# Antibody Fv substitutions against a Bacillota helix-turn-helix protein

Target, a helix-turn-helix protein from Bacillota or possibly one domain of it: MSVDYAAIGQRIKGRRREQKRTQEWLAEQLQVSVGYISQIERGVTKVNLDTLSEIGASLGCDLGELVTGVAASSPLYLDREVAQTLQKMNARQKSMLMEMADLILNY

Starting Fv, heavy chain (HC) and light chain (LC), each numbered sequentially: VH: QVQLVQSGAEVKKPGASVKVSCKASGYDVTYYLLHWVRQAPGQGLEWMGRIDFVEDEAKYAPRLQDRVTMTRDTSTSTVYMELSSLRSEDTAVYYCARLSTIDKDSYWGQGTTVTVSS VL: DVVMTQSPLSLPVTLGQPASISCKSSQSLVLVNGDNALHWFQQRPGQSPRRLIYKGSIRDSGVPDRFSGSGSGTDFTLKISRVEAEDVGVYYCMQLFQRPYTFGQGTRLEIK

Predicted complex (target, then binder):
């Protein structure tokens, strides 16, 4: 199983920029180097879950928001069944499905 | 094991300088800041400054900035704190510390006693 | 500079009884995300300091659950629910809100 650290890093960067905060600000909150924050945001280093949790707390987002969908190893048969079902749907049906998915994710 | 090991005790005369080392081991030193904190006999803790191993930019307490220099040697995982123009009031135990909040641990060196006496 | 003021400065406590230490800052330590940049340290006799609590209320690893931190903004409290002999030492609050970082004066906890 491979984790998409580039996607994690981009989410961290996006949340930080939404708050108009610099990498230096985030580094000082966590008492780590600016270079480490830069490496995390670029996906160059494999950030651990405890570090992600503290970054999330500093940025006001939970761990789930940072890591959802970054694992690369889902079974193809499930993805294929979902894809086949979506091919049968019109745009209105797909929109309803995504609203239901949002409800499930927030349950 | 994370360890911060400091250089040995020093006795200095007023007007001299002292350079204390802090060698870090057991972790990736490039991810963390190291702080210097001192404690005069019978007194509380005073923050002196902090430095990292990659960006050669230390930040100092304004009260000490004219006399303190912090440097690092990434190849030996060692930081240095040099205090010049020593006075008797600089008699203290000097600590290096890692105080990050990305893990639930902090680490302190064993302390280095610097005595300034005539 | 942010001034940190602790009280009491000396705290004699009977074994098994609770202890409470106050720390007040000269300005709010609340970060934009709502966290408090206030931390608590313990220094046992003859030892280096050790962090107990960070961000006002979160215990470091290996810190017993009898230690708790509370408060927000400018007023913070460290509590020990049942004092043990090993708790003897000096306790400091520290702000890491803005440089220069500063400590309170320390509270010496002793057993009666």
């Amino acid at each position: 199983m491979s984790v998409d650290y580039a996607a994690i890093g981009q989410r961290i960067k996006g949340r930080r920029r939404e708050q108009k905060r610099t990498q230096e600000w985030l580094a000082e909150q966590l008492q780590v180097s600016v270079g480490y924050i830069s490496q995390i945001e670029r996906g160059v280093t494999k950030v651990n879950l405890d570090t992600l949790s503290e970054i999330g707390a500093s940025l006001g987002c939970d761990l789930g928001e940072l890591v959802t969908g970054v694992a690369a190893s889902s079974p193809l048969y499930l993805d294929r069944e979902v894809a086949q079902t979506l091919q049968k749907m019109n745009a209105r049906q797909k929109s309803m499905l995504m609203e239901m998915a949002d409800l499930i994710l927030n349950y | 094991q994370v360890q911060l090991v400091q250089s040995g005790a020093e006795v200095k005369k007023p007007g001299a300088s002292v350079k204390v080392s802090c060698k870090a081991s057991g972790y990736d030193v490039t991810y963390y800041l190291l702080h210097w904190v001192r404690q005069a006999p019978g007194q509380g803790l005073e923050w002196m400054g902090r430095i990292d191993f990659v960006e050669d930019e230390a930040k100092y307490a304004p009260r000490l900035q004219d006399r303190v220099t912090m440097t690092r040697d990434t190849s030996t995982s060692t930081v240095y704190m040099e205090l010049s123009s020593l006075r008797s009031e600089d008699t203290a135990v000097y600590y290096c510390a890692r105080l990050s909040t990305i893990d639930k641990d902090s680490y302190w060196g064993q302390g280095t006693t610097v005595t300034v006496s005539s | 500079d942010v001034v940190m003021t602790q009280s009491p400065l000396s705290l004699p406590v009977t074994l098994g009884q609770p202890a409470s230490i106050s720390c007040k800052s000269s300005q709010s330590l609340v970060l934009v995300n709502g966290d408090n940049a206030l931390h608590w340290f313990q220094q046992r006799p003859g030892q280096s300091p050790r962090r107990l609590i960070y961000k006002g209320s979160i215990r470091d690893s290996g810190v017993p659950d009898r230690f708790s931190g509370s408060g927000s903004g400018t007023d913070f409290t460290l509590k020990i629910s049942r004092v043990e002999a090993e708790d003897v030492g000096v306790y400091y609050c520290m702000q890491l809100f803005q440089r220069p970082y500063t400590f309170g004066q320390g509270t010496r906890l002793e057993i009666k």

All structures and outcomes here came from modeling rather than measurement, so every statement about binding is a prediction.

1. Substituting HC Y to N at position 31 and HC I to S at position 102 was predicted to destabilize the complex. HC Y31 had rested against target Y36 and hydrogen bonded to target T45 and the S33 backbone, while HC I102 had covered target L30, V32 and T51. Neither new residue could be placed reliably. Smaller polar side chains probably gave up nonpolar contact, though their separate costs were unknown. The starting design remained the running best.

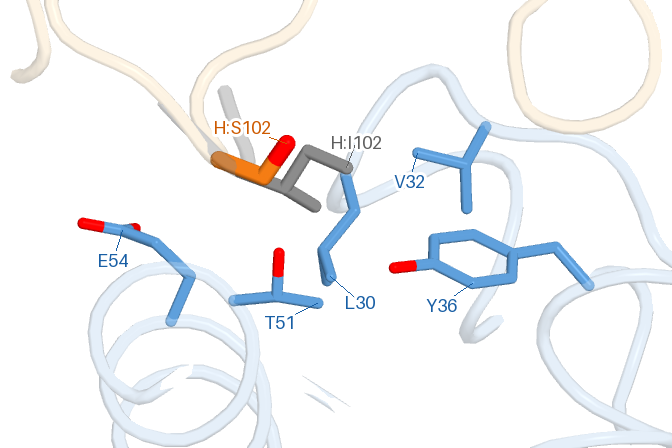
HC I to S at position 102 is shown near target L30, V32 and T51, with the old side chain gray, the new one orange and target residues blue. Here and below, any dashes link polar atoms that lie close in one sampled model; only those that persist from model to model count as bonds in the text.

2. HC I to L at position 102 left predicted affinity about the same. Leucine kept the packing against target L30, V32 and T51 and also reached E54. Elsewhere, HC T101 lost its backbone hydrogen bond with target L30, and HC S100 and LC L31 lost contact with target Q31 and Q29, respectively. Either aliphatic side chain appeared to suit this largely nonpolar patch, and isoleucine stayed.

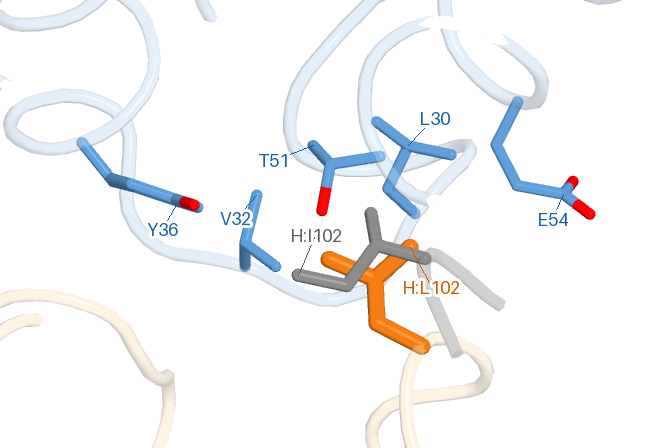
HC I to L at position 102 is shown with target L30, V32, T51 and E54.

3. The calculation favored HC Y to R at position 31 together with HC T to N at position 101. Arginine reproduced the tyrosine's contacts with target S33, Y36 and T45. Asparagine kept the backbone bond with target L30, added a hydrogen bond to the Q29 backbone and packed against L30 and Q31. Among other shifts, HC K59 formed a salt bridge with target E24, though HC E57 brought a like charge close to it. The richer contacts of HC N101 offered a plausible but unisolated explanation. Both substitutions entered the running best.

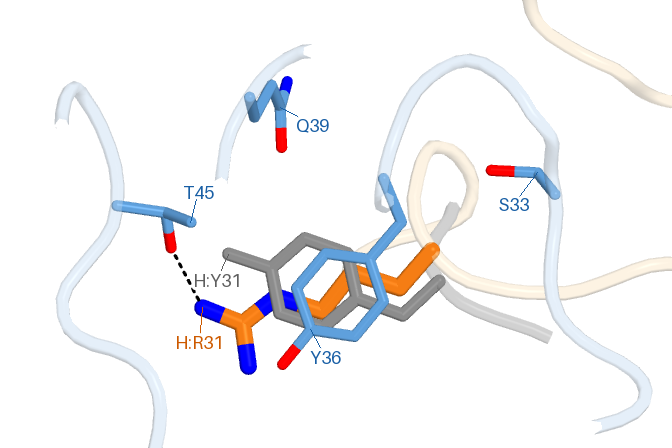
HC Y to R at position 31 is shown with target S33, Y36 and T45.

4. HC R to Y at position 31, combined with HC E to K at position 55, was computed to be roughly neutral. Tyrosine made the same contacts as arginine. HC E55 had only grazed target V34 and G35, whereas lysine formed a salt bridge with target E24. However, HC K59 lost its own bridge to that glutamate, so one lysine may simply have replaced another. Neither substitution was kept.

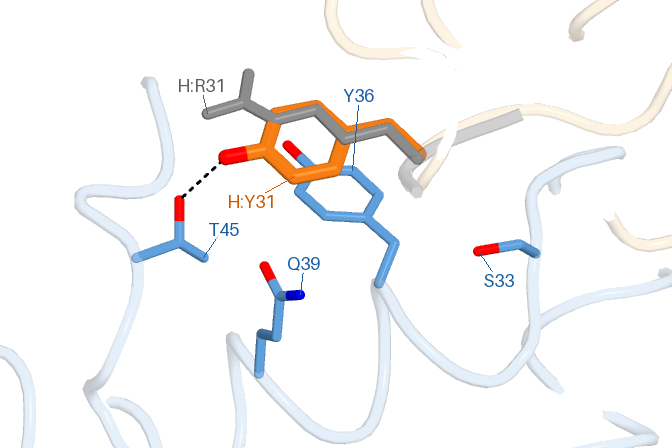
HC R to Y at position 31 appears beside target S33, Y36 and T45.

5. HC D to E at position 52 was expected to enhance affinity. Aspartate had touched target S33 and hydrogen bonded to the V34 backbone. Glutamate kept those contacts, packed against target V34 and bonded to the G35 backbone as well. Its extra methylene probably brought the carboxylate within better reach of the backbone NH groups exposed at the start of this target helix. This candidate became the running best.

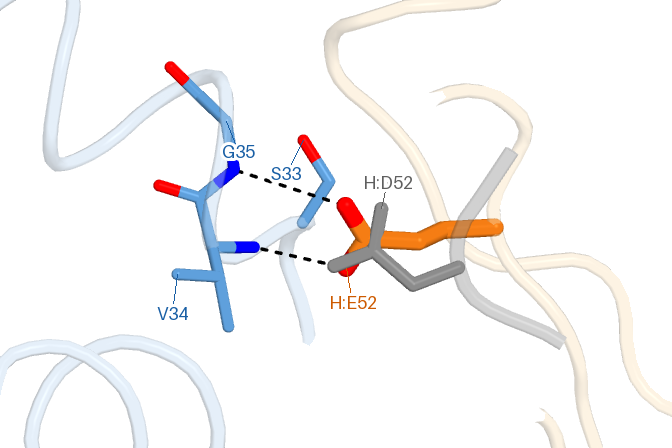
HC D to E at position 52 is drawn with target S33, V34 and G35.

6. For HC E to I at position 52, the predicted effect was strongly negative. The model gave no dependable placement for isoleucine, so its contacts were unknown. A branched hydrocarbon cannot accept the hydrogen bonds that glutamate received from the backbone of target V34 and G35, which was a likely source of the penalty. Glutamate was retained.

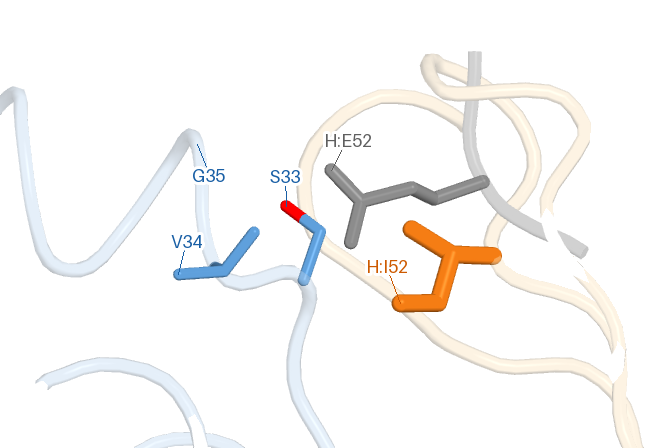
HC E to I at position 52 is drawn with target S33, V34 and G35.

7. A candidate with HC T to V at position 30 and HC S to E at position 100 was heavily disfavored by the calculation. The backbone of HC V30 still bonded to target S33, and HC E100, like serine, only brushed target L30 and Q31. Some contacts were even gained elsewhere, so the contacts did not explain the result. A larger, charged residue at HC position 100 may have been hard to accommodate, but either substitution could have been responsible. Both were dropped.

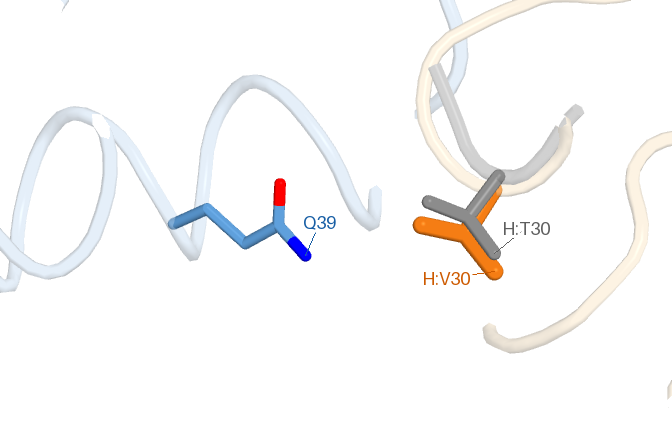
HC T to V at position 30 appears beside target Q39.

8. LC R to K at position 99 made no appreciable difference to computed affinity. Lysine preserved the salt bridge that arginine had made with target E28, suggesting that positive charge mattered more here than the shape of the group carrying it. The running best kept arginine.

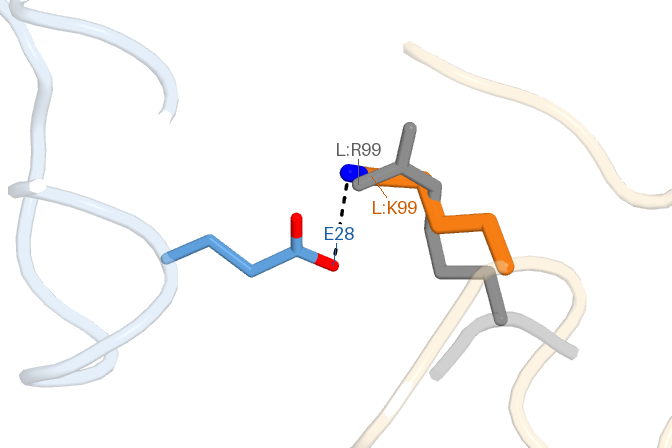
LC R to K at position 99 is shown with target E28.

9. LC N to L at position 33 was expected to reduce affinity. Asparagine had lain against target A57 and S58, while leucine touched A57 and G60. Across the interface, HC E52 lost its bond to the target G35 backbone and HC N101 lost its packing against target Q31, although HC H35 gained a bond to Q31. The bulkier nonpolar group may have nudged the Fv out of its better fit. It was not carried forward.

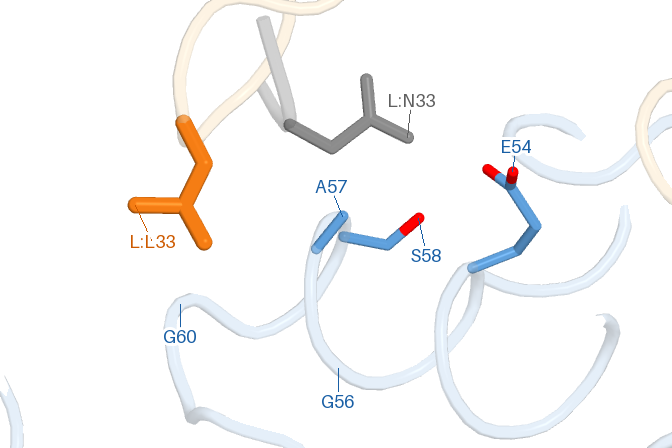
LC N to L at position 33 is shown with target A57, S58 and G60.

10. LC N to S at position 33 was predicted to stabilize the complex. Serine kept the contact with target A57, gave up the one with S58 and added none, so contacts alone did not account for the gain. Taken with the leucine result, this suggested that a small polar residue sat more comfortably against this end of the target helix. Serine joined the running best.

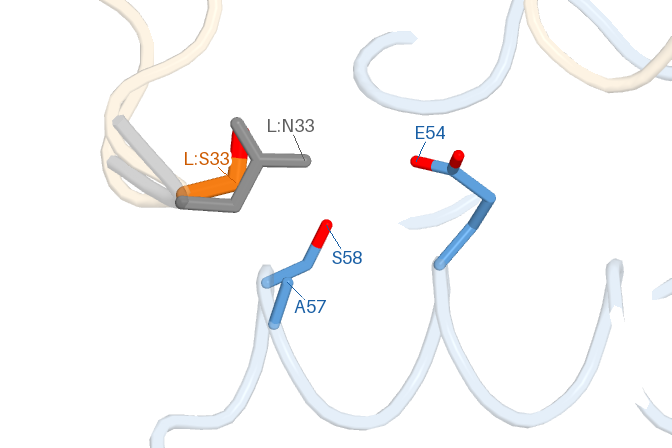
LC N to S at position 33 is shown with target E54, A57 and S58.

11. Pairing HC E to S at position 52 with LC Y to L at position 101 was computed to be highly unfavorable. Serine scarcely reached target S33 and made no bonds to the V34 and G35 backbone. Leucine, lacking the tyrosine hydroxyl, lost the hydrogen bonds to target E28 and Q31 and found no lasting contact. HC E55 picked up a bond to target G35 and HC R50 a salt bridge with target E28, apparently too little to compensate. The cost could not be divided between the sites, and neither substitution was kept.

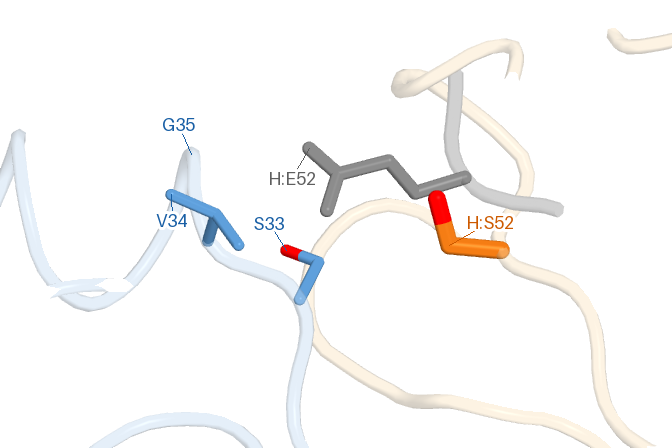
HC E to S at position 52 is drawn with target S33, V34 and G35.

12. The predicted effect of HC R to K at position 31 with LC L to I at position 31 was negative. Lysine retained the backbone pairing with target S33 and the packing against Y36, but lost a further bond to S33 and the bond to T45. The LC residue only skimmed target Q29 in either form. Lysine's poorer hydrogen bonding was the more visible explanation, although it was not tested alone. The running best was unchanged.

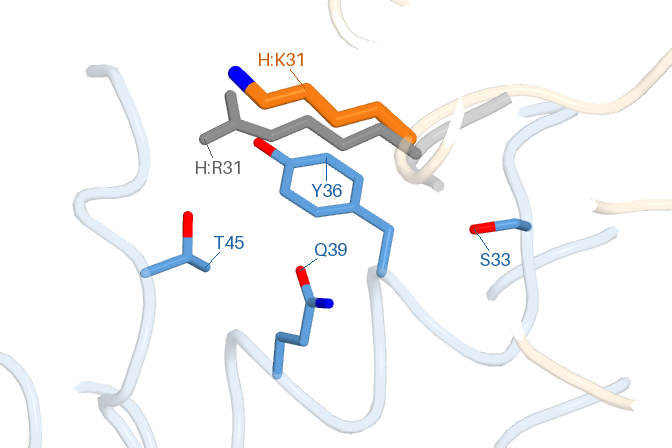
HC R to K at position 31 appears beside target S33, Y36 and T45.

13. HC L to T at position 33 plus HC E to M at position 52 was expected to reduce affinity sharply. Leucine had lain along target Q31, V32 and S33, next to the backbone groups held by glutamate. The placement of both replacements was uncertain. Threonine offers less nonpolar surface, and methionine has length but no carboxylate, so either could have loosened the modeled fit. The candidate was set aside.

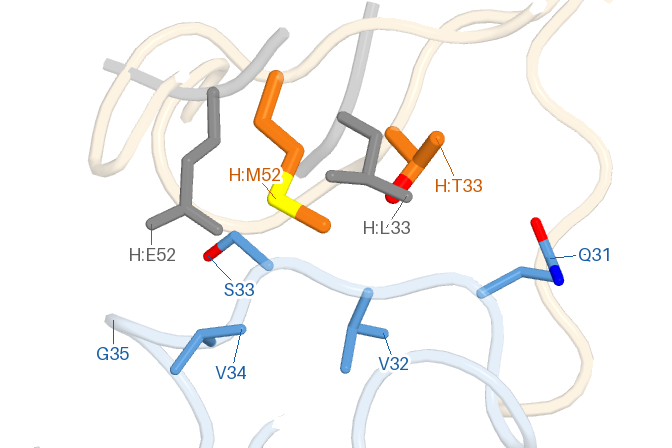
HC L to T at position 33 and HC E to M at position 52 are shown with target Q31 through G35.

14. HC S to H at position 100 and HC N to Q at position 101 were together predicted to destabilize the complex greatly. Histidine packed against target Q31, which serine had hardly touched. Glutamine kept the backbone bond with target L30 but lost asparagine's bond to Q29 and its packing against L30 and Q31. Enlarging adjacent residues may have reseated the CDR-H3 loop, since HC I102 now also touched target D50 and T51. Neither substitution was adopted.

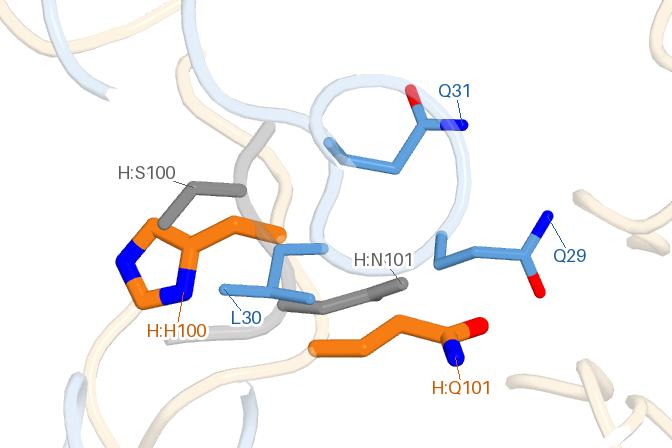
HC S to H at position 100 and HC N to Q at position 101 are shown with target Q29, L30 and Q31.

15. HC L to F at position 99 with LC D to N at position 35 had a positive predicted effect. Phenylalanine, like leucine, made only marginal contact with target Q31, though neighboring HC S100 now packed against that residue. LC D35 had placed a negative charge near target E54, and asparagine replaced this with a hydrogen bond. Relief of repulsion was the clearest rationale, but a contribution from phenylalanine could not be excluded. Both passed into the running best.

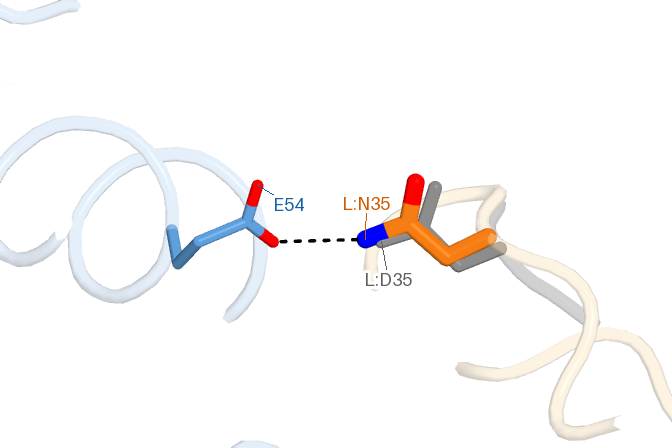
LC D to N at position 35 appears beside target E54.

16. The calculation strongly disfavored HC R to Y at position 31 combined with HC N to W at position 101. Tyrosine preserved arginine's contacts. Tryptophan packed against target Q29, L30 and Q31 and bonded to the Q29 backbone, but the backbone pairing with L30 disappeared, as did the packing of LC Y101 against target Q31. Because tyrosine had seemed tolerable in candidate 4, crowding by the indole ring was the likelier cause. The running best stood.

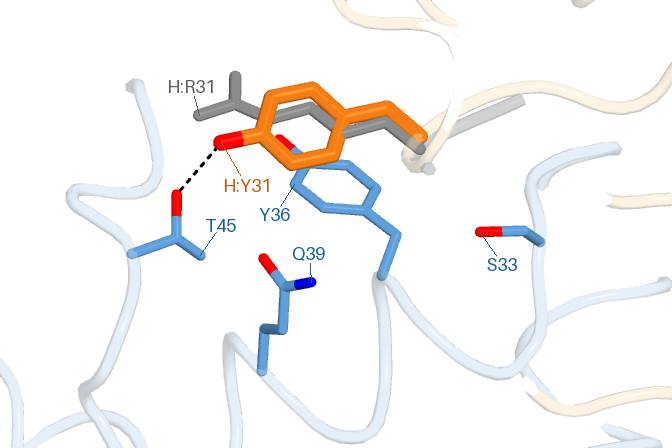
HC R to Y at position 31 is drawn with target S33, Y36 and T45.

17. On its own, HC N to Q at position 101 was computed to be about neutral. Glutamine lost the hydrogen bond to target Q29 but kept the backbone bond with L30 and the packing against L30 and Q31. The Q29 bond therefore seemed dispensable. This also pointed to histidine, or the combination, as the problem in candidate 14, although the surrounding sequence had since changed. Asparagine stayed.

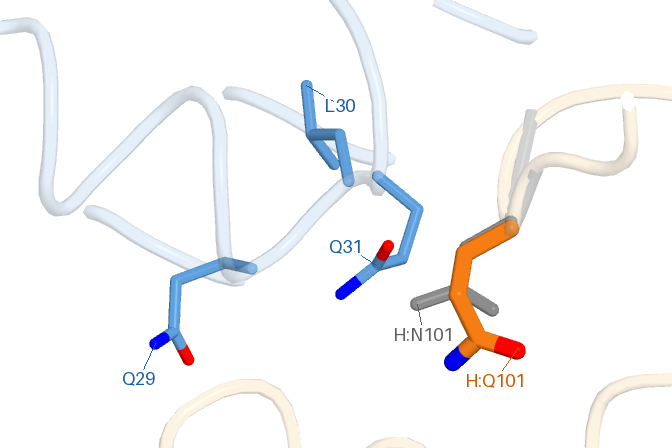
HC N to Q at position 101 is shown with target Q29, L30 and Q31.

18. With LC V to L at position 30, expected affinity was essentially unchanged. Neither side chain had a persistent contact with the target, so this conservative exchange probably had little opportunity to affect the interface. Valine was retained.

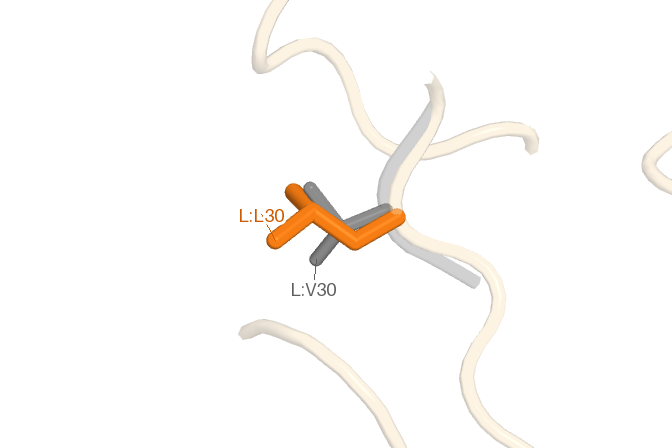
LC V to L at position 30 is shown with no target residue near enough to draw.

The overall best was candidate 15, which the calculation favored over the start by a large margin. Its HC carried Y to R at position 31, D to E at position 52, L to F at position 99 and T to N at position 101. Its LC carried N to S at position 33 and D to N at position 35. Its interface was predicted with confidence.

Final sequence: VH: QVQLVQSGAEVKKPGASVKVSCKASGYDVTRYLLHWVRQAPGQGLEWMGRIEFVEDEAKYAPRLQDRVTMTRDTSTSTVYMELSSLRSEDTAVYYCARFSNIDKDSYWGQGTTVTVSS VL: DVVMTQSPLSLPVTLGQPASISCKSSQSLVLVSGNNALHWFQQRPGQSPRRLIYKGSIRDSGVPDRFSGSGSGTDFTLKISRVEAEDVGVYYCMQLFQRPYTFGQGTRLEIK

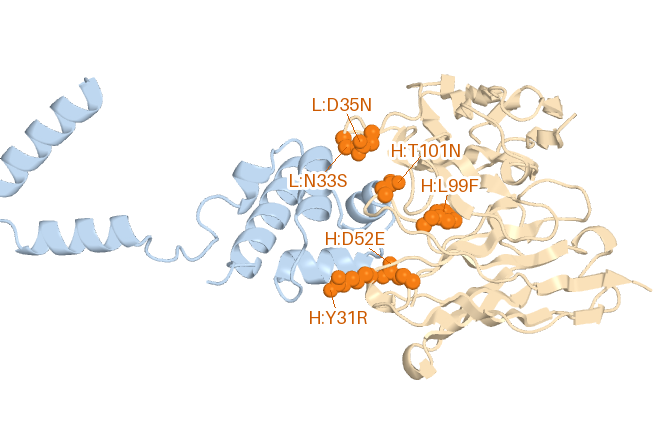
The whole final complex is shown with the target pale blue, the binder pale orange and side chains that differ from the start as orange spheres.

The predictions favored a binder that followed the target from Q29 to G35 and satisfied its exposed backbone. The clearest preference was glutamate at HC position 52, long enough to bond to target V34 and G35. At HC position 101, asparagine or glutamine fitted against target L30 and Q31. Arginine or tyrosine at HC position 31 spanned target S33, Y36 and T45. Leucine at HC position 33 and isoleucine or leucine at HC position 102 supplied nonpolar packing around target V32.

Around that core, the favored designs met the target's acidic residues with positive or neutral polar partners: HC K59 for target E24, arginine or lysine at LC position 99 for target E28, and LC K55 and N35 for target E54. LC Y101 hydrogen bonded to target E28 and Q31, and a small serine at LC position 33 was preferred beside target A57.

The predictions argued against shorter or nonpolar residues at HC position 52 and against leucine at LC position 33. Less firmly, because the evidence came from paired substitutions, they also discouraged large or charged residues at HC position 100, tryptophan at HC position 101, a small polar residue at HC position 102, lysine or asparagine at HC position 31, loss of LC Y101, and an acidic side chain facing target E54.